Designing a minibinder for a pomegranate phosphotransfer protein

A surface that mixes oily, charged and small polar side chains poses an awkward problem: a binder must cover the greasy parts without leaving buried polar groups unpartnered. Our site, on a histidine-containing phosphotransfer protein from Punica granatum, is such a surface. Every structure and outcome here comes from computation, and none from experiment.

The target sequence: MEVGELQQSLMDYMNSLRSQEILDSQFGQLQRLQDESSPNFVAEVLTLFFTDSKDLIKELSEALNQQNVDFKEVDSCVHQLKGSSASIGAQRLKKTCIDFSRFCNEKNRQACLKCLEQMREEFNLVRSKLNGLLQIEKQIVAAGGSIPIMDL

The 63-residue starting binder: QFLSRREKLRRLRELAEEYEEAKEELKEAIEAYRSGGISEEELREAYRRFVYAMYLLDEVASE

Folding the sequences together gives this model.
């Protein structure tokens, strides 16, 4: 596949993720941080996001299954995931964190548990899509092309 | 409680400087980690500082 076809494929892929609200424009801002001094910046930040978010979701699950739930500790963990989601433009996951934090403030354990289920689904979705994005990026680089940036 | 416009602008400037520092530290940490110069723990710490700096800047900017 020619470089131009791969680049168009990535742009179409990113546009699709934007229309589904899986990503927002902050992803484009993340891409703009990548330069010659840090040529793997996006891939490395996404890898850190996946590992860190997986750990946070595990911590949330453990905290909500305690006999006495410490909702301040749960909310702190939710805010950390909200921040990481925002930093890469994971819009749907960020919205789930906002709902989760509201239920933490209400001390509503059952609503928090439902949000946790939704959070796992949204995390798995965005991770799957971003891994697909990174595979297209690898093909573009292997073909000698530059990676197009999400606009707006 | 409420920041004056001048206080908000000063706070935003400070947070933007902290964000730029955290961003450069993360870029350096990524390259150092890839070359074996720092631990995964040190890299994750730089990542968390970057995320936190961005979060603070966004919170104040949206007030």
């Amino acid at each position: 596949m020619e470089v131009g076809e791969l680049q168009q494929s990535l742009m179409d892929y990113m546009n699709s993720l934007r229309s589904q609200e899986i990503l927002d424009s902050q992803f484009g801002q993340l891409q703009r941080l990548q330069d010659e001094s840090s040529p793997n910046f996006v891939a490395e930040v996404l890898t850190l996001f996946f590992t860190d978010s997986k750990d946070l979701i595990k911590e949330l699950s453990e905290a909500l299954n305690q006999q006495n739930v410490d909702f301040k500790e749960v909310d702190s963990c939710v805010h950390q995931l909200k921040g990481s989601s925002a930093s890469i433009g994971a819009q749907r996951l960020k919205k789930t964190c906002i709902d989760f934090s509201r239920f933490c403030n209400e001390k509503n354990r059952q609503a928090c548990l439902k949000c946790l289920e939704q959070m796992r689904e949204e995390f798995n979705l965005v991770r799957s899509k971003l891994n697909g994005l990174l595979q297209i990026e690898k093909q573009i680089v292997a073909a000698g092309g530059s990676i197009p940036i999400m606009d707006l | 409680q409420f920041l004056s416009r001048r206080e908000k602008l000063r706070r935003l400037r400070e947070l933007a400087e902290e964000y730029e520092e955290a961003k450069e530290e993360l870029k350096e940490a990524i390259e150092a980690y890839r070359s074996g110069g720092i631990s995964e723990e040190e890299l994750r710490e730089a990542y968390r500082r970057f995320v936190y700096a961005m979060y603070l800047l966004d919170e104040v900017a949206s007030e």

The binder's first helix lies against target Leu33, Phe41 and Glu44, while its second runs past target Leu48, Asp52 and the stretch from Lys82 to Ser87. Each candidate is compared with the reference, the best design so far, beginning with this one.

How would you describe the impact of E31R/V51N on predicted binding? Positive, most likely. On the first helix, Arg31 turns a glancing contact into hydrogen bonds with target Ser38 and the Ser37 backbone. On the second, Asn51 stays against target Gly83 and Ser84 and adds a hydrogen bond to Ser87. Either edit could be responsible, and both enter the reference.

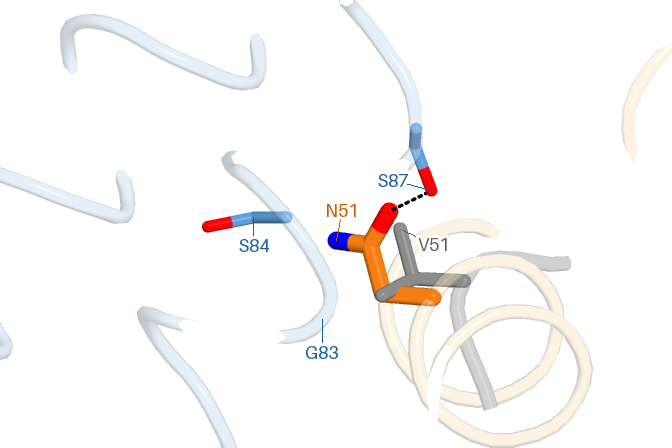
V51N beside target Gly83, Ser84 and Ser87, with the old side chain gray, the new one orange and target residues blue. In every panel, a dashed line is a polar contact in that particular model; a bond that most other predictions lack is treated as absent in the text.

Were the binder to carry Y19Q/L26R, how would it fare? Likely far worse than the reference, with no reliable pose predicted. Binder Tyr19 only grazes target Gln26, but binder Leu26 rests against target Phe41, where a charge is plausibly hard to accommodate.

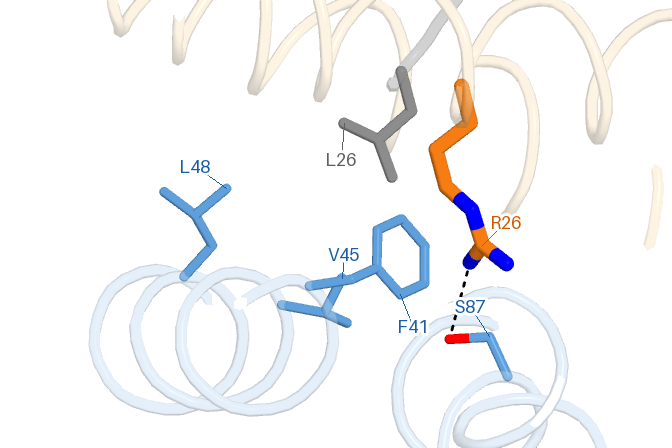
L26R with target Phe41, Val45, Leu48 and Ser87.

Is I30Q/R34Y/M54Q a gain or a loss for predicted binding? Seemingly a large loss. Binder Gln30 and Gln54 add hydrogen bonds to target Glu44 and Gln26 respectively, but Tyr34 gives up the salt bridge to Glu44. The new bonds may not repay the loss of that charge pair and of hydrophobic side chains.

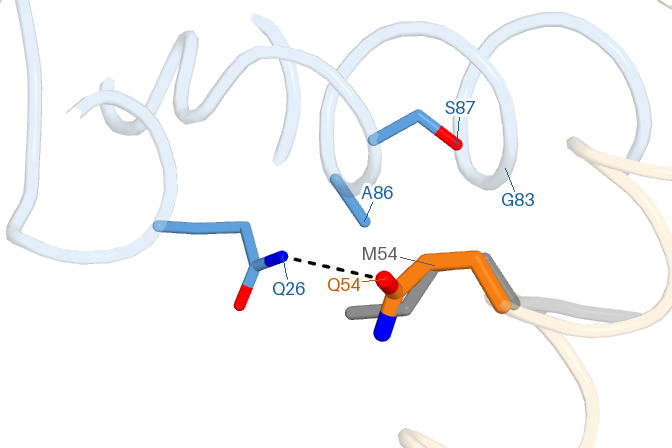
M54Q with target Gln26, Gly83, Ala86 and Ser87.

What impact should we expect from I30R/D58W? Strongly negative, most likely. Binder Arg30 forms a salt bridge with target Glu44, but also brings charge beside Phe41. Binder Trp58 trades a salt bridge to target Lys94 for a hydrogen bond to Gln26, and binder Lys23 and Lys27 slip off target Leu33. Either edit may be costly.

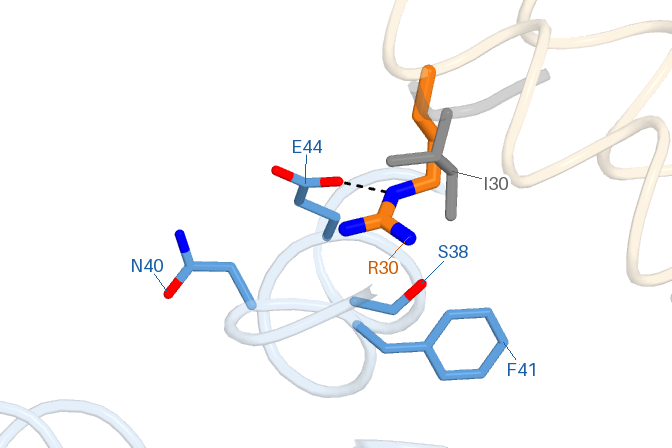
I30R with target Ser38, Asn40, Phe41 and Glu44.

How would a binder with R34K/R48K/E59Q fare? It is predicted to be on par with the reference, which stays. Binder Lys34 preserves the salt bridge to target Glu44, Lys48 scarcely reaches target Asp52, and Gln59 holds target Lys82 by a hydrogen bond instead of a charge pair. The bridges from binder positions 48 and 59 appear dispensable.

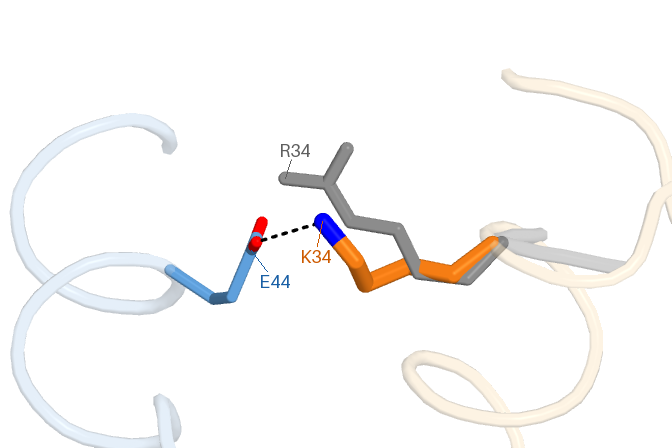
R34K with target Glu44.

Would you call R34K/N51A/E63A a gain or a loss? Seemingly a loss in predicted binding. Binder Lys34 again pairs with target Glu44, and position 63 has no lasting contact either way. Suspicion falls on binder Ala51, which still meets target Ser84 but is perhaps too small, losing Gly83 and Ser87.

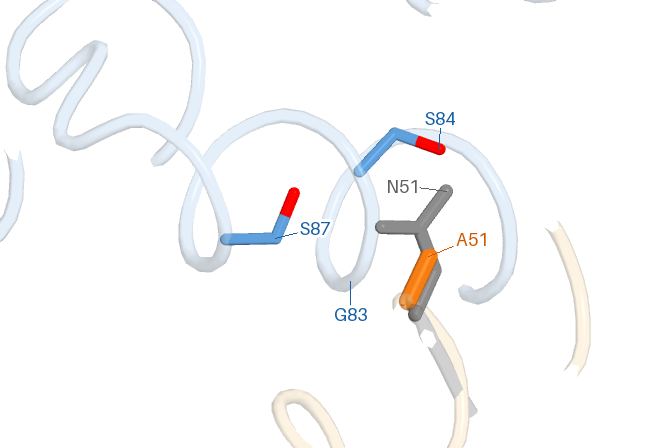
N51A with target Gly83, Ser84 and Ser87.

What does R48M/N51Q do to predicted binding? The effect is most likely very negative. Binder Met48 abandons the salt bridge to target Asp52, while Gln51 keeps Ser84 but loses Gly83 and the hydrogen bond to Ser87. Since Lys48 was tolerated without that bridge, the longer side chain at 51 may be the bigger problem.

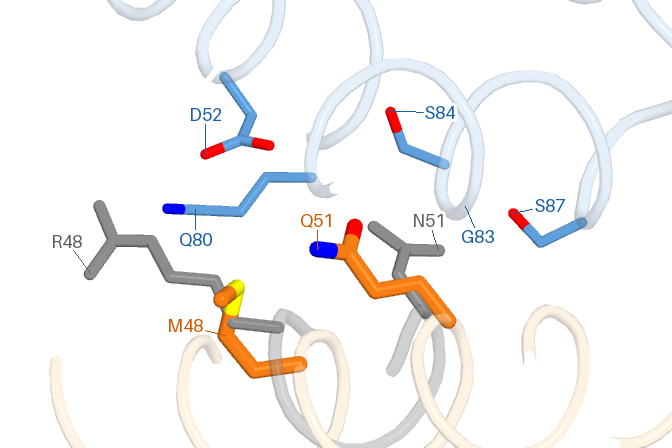
N51Q and R48M with target Asp52, Gln80, Gly83, Ser84 and Ser87.

Were the binder to carry K23V/R34K/M54Y, how would it compare? Likely better than the reference, the prediction says. Binder Val23 offers target Leu33 a purely hydrophobic neighbor, and Lys34 lies along target Glu44 with the salt bridge intact. Binder Tyr54 covers target Gln26, Ala86 and Ser87 as methionine did, adding a hydrogen bond to Gln26. Gln54 made that bond too, so any benefit here may depend on the ring. The edits cannot be separated, and all three join the reference.

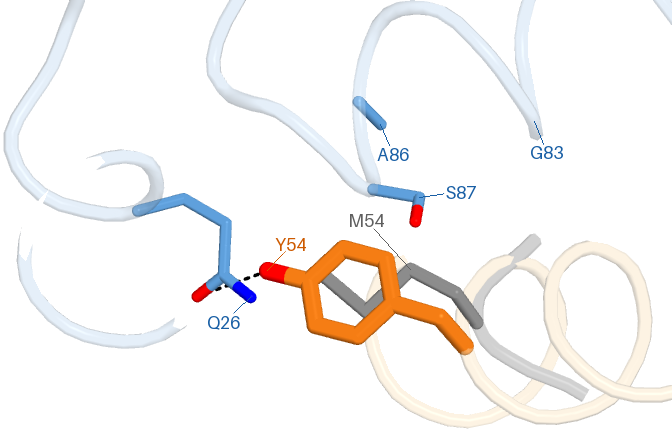
M54Y with target Gln26, Gly83, Ala86 and Ser87.

Is L26F/F50V/Y54E a gain or a loss? Seemingly a loss in modelled binding. Binder Phe26 reaches beyond target Phe41 to Val45 and Leu48, but Val50 withdraws from the hydrophobic residues that Phe50 brushed, and Glu54 lets go of target Gln26. The wider reach apparently fails to compensate, or itself crowds the site.

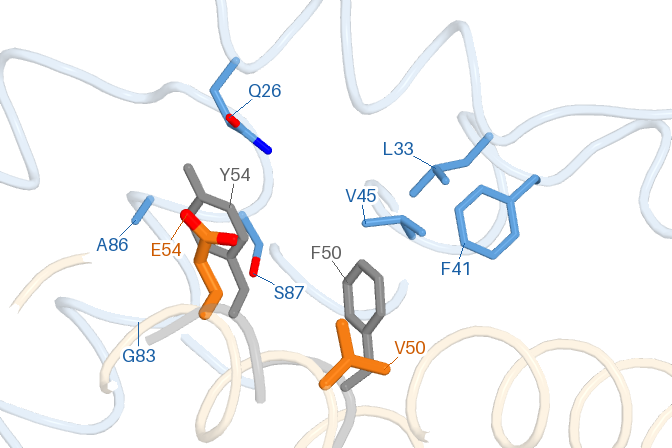
Y54E and F50V with target Gln26, Leu33, Phe41, Val45, Gly83, Ala86 and Ser87.

How would you describe the impact of I30L/N51V? Negligible, most likely, for predicted binding. Binder Leu30 meets target Phe41 and Glu44 just as isoleucine does. Val51 forfeits the hydrogen bond to target Ser87 but sits against Gly83 as well as Ser84, suggesting that fit matters more here than that bond. The reference stands.

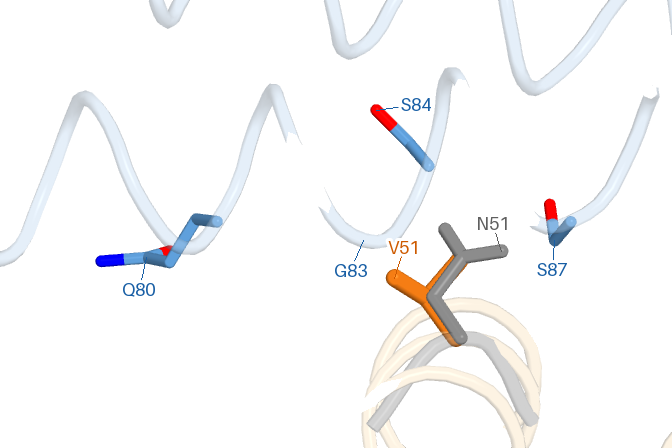
N51V with target Gln80, Gly83, Ser84 and Ser87.

How would the binder fare with K27M/N51F/D58K? Its predicted binding is far worse than the reference's. Binder Met27 lies against the target but loses lysine's salt bridge to Asp35 and hydrogen bond to the Leu33 backbone. Binder Lys58 cannot pair with target Lys94, and Phe51 puts a bulky ring against target Gln80, Gly83 and Ser84. Each could contribute.

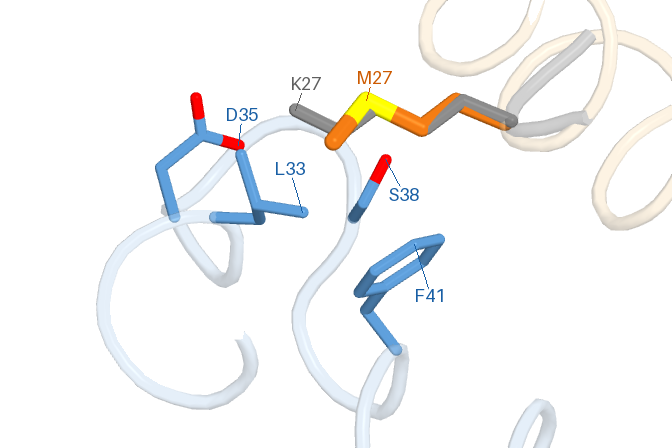
K27M with target Leu33, Asp35, Ser38 and Phe41.

Does R11L/N51V/S62N look like a gain or a loss? Seemingly neither; the prediction is a wash. Binder position 11 stays clear of the target, Asn62 only skims target Lys94, and Val51 again settles against Gly83 and Ser84. Valine's tolerance hints that Arg31 drove the first candidate's gain, though it is never tested alone.

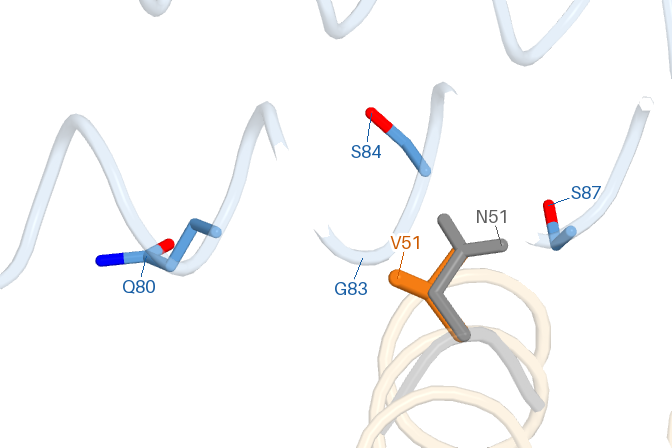
N51V with target Gln80, Gly83, Ser84 and Ser87.

What is the expected impact of I30L/E42Q? Negligible, most likely, so the reference is kept. Binder position 42 makes no persistent contact, and Leu30 preserves the contacts with target Phe41 and Glu44. Either branched hydrophobe seems to serve.

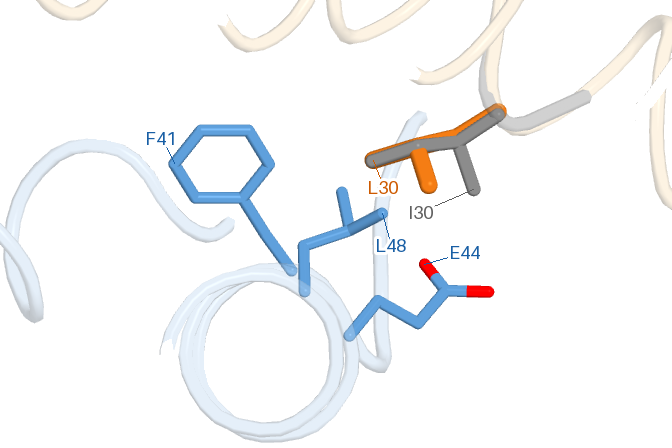
I30L with target Phe41, Glu44 and Leu48.

Were the binder to carry V23G/L26S/Y55F, what would the model expect? Likely far worse binding than the reference's. Binder Gly23 leaves target Leu33, and Ser26 hardly reaches Phe41, thinning the hydrophobic cover; glycine may also loosen the helix. Binder Phe55 stays against target His79 and Gly83 but loses the hydrogen bond to His79.

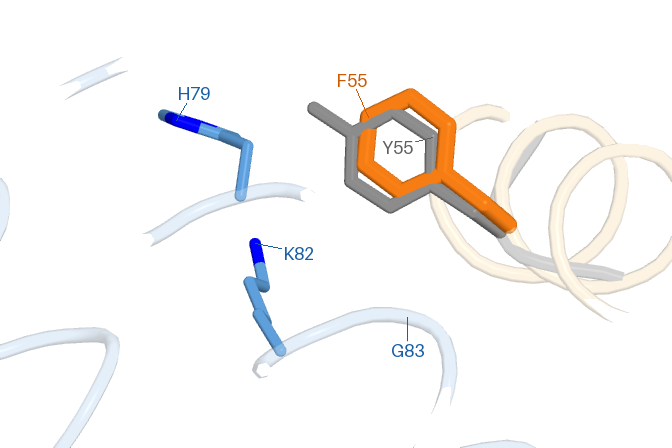
Y55F with target His79, Lys82 and Gly83.

Is E42Q/N51V/Y55A a gain or a loss for predicted binding? Seemingly neither, and the reference stays. Binder Gln42 remains off the interface and Val51 sits as before. Ala55 gives up target His79, and binder Glu59 loses its bridge to target Lys82. Tyr55 thus looks optional, which points to positions 23 and 26 for the previous candidate's drop.

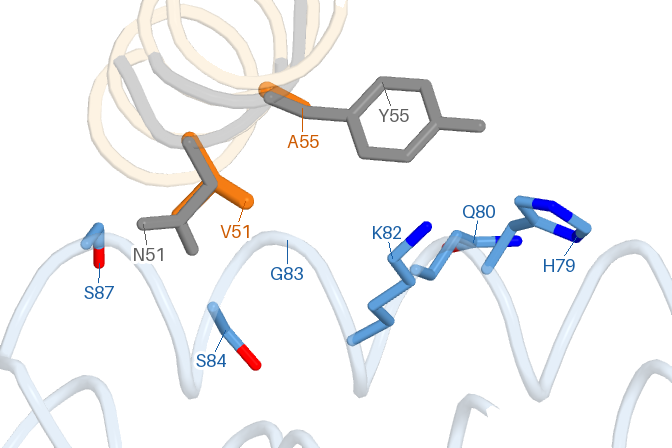
N51V and Y55A with target His79, Gln80, Lys82, Gly83, Ser84 and Ser87.

How would you describe the impact of V23P/K27R/F50E on predicted binding? Strongly negative, most likely, and no dependable pose emerges. Binder Pro23 may disrupt the first helix beside target Leu33, while Glu50 puts a charge where phenylalanine bordered hydrophobic target residues. Binder Arg27 keeps the charge that paired with target Asp35, but its own effect cannot be read.

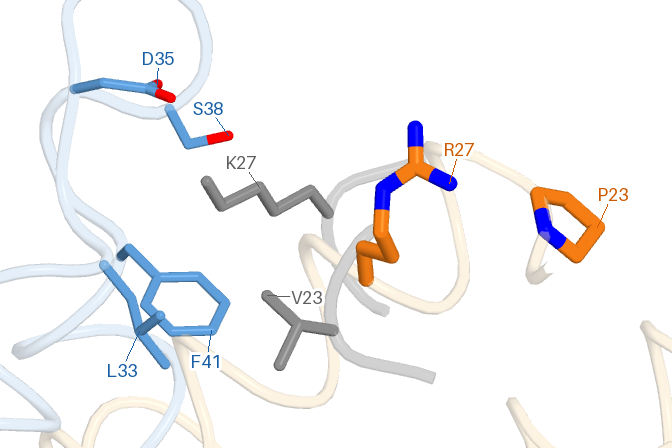
K27R and V23P, laid onto the reference's pose, with target Leu33, Asp35, Ser38 and Phe41.

The best design overall carries K23V/E31R/R34K/V51N/M54Y. It is predicted to bind better than the start, with a confidently modelled interface.

Its sequence: QFLSRREKLRRLRELAEEYEEAVEELKEAIRAYKSGGISEEELREAYRRFNYAYYLLDEVASE

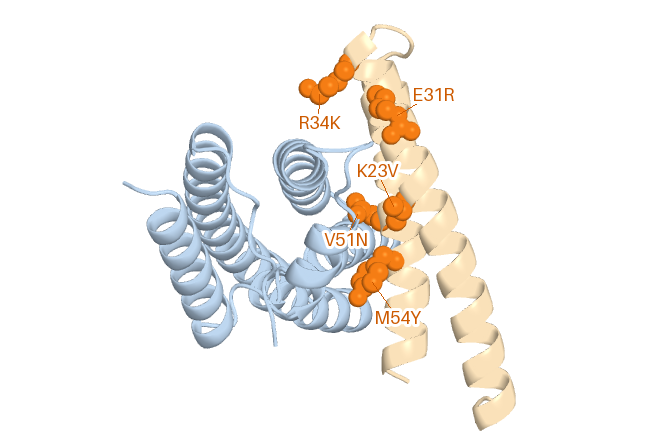
The final complex, with the target pale blue, the binder pale orange and side chains that differ from the start as orange spheres.

What does this target want? With the caveat that edits always came in groups, the predictions favor hydrophobic cover for target Leu33 and Phe41: binder Val23, Leu26, and isoleucine or leucine at 30, with Phe50 nearby. Around that, they favor binder Lys27 for target Asp35, Arg31 for the Ser37 and Ser38 loop, and lysine or arginine at 34 for Glu44.

On the second helix, they favor compact asparagine or valine at 51 against target Ser84, Tyr54 across target Gln26, Ala86 and Ser87, and Asp58 facing target Lys94. Binder Leu43 and Tyr47 cover target Leu48, and binder Arg44 pairs with target Asp52 and Asp55, though these three are never varied. Binder positions 55 and 59 appear forgiving.

The predictions argue against charged or polar side chains at binder positions 26 and 30, glycine or proline at 23, anything much smaller or larger than asparagine at 51, and giving up the charges at 27 and 58. An extra hydrogen bond seldom seems to repay lost hydrophobic cover.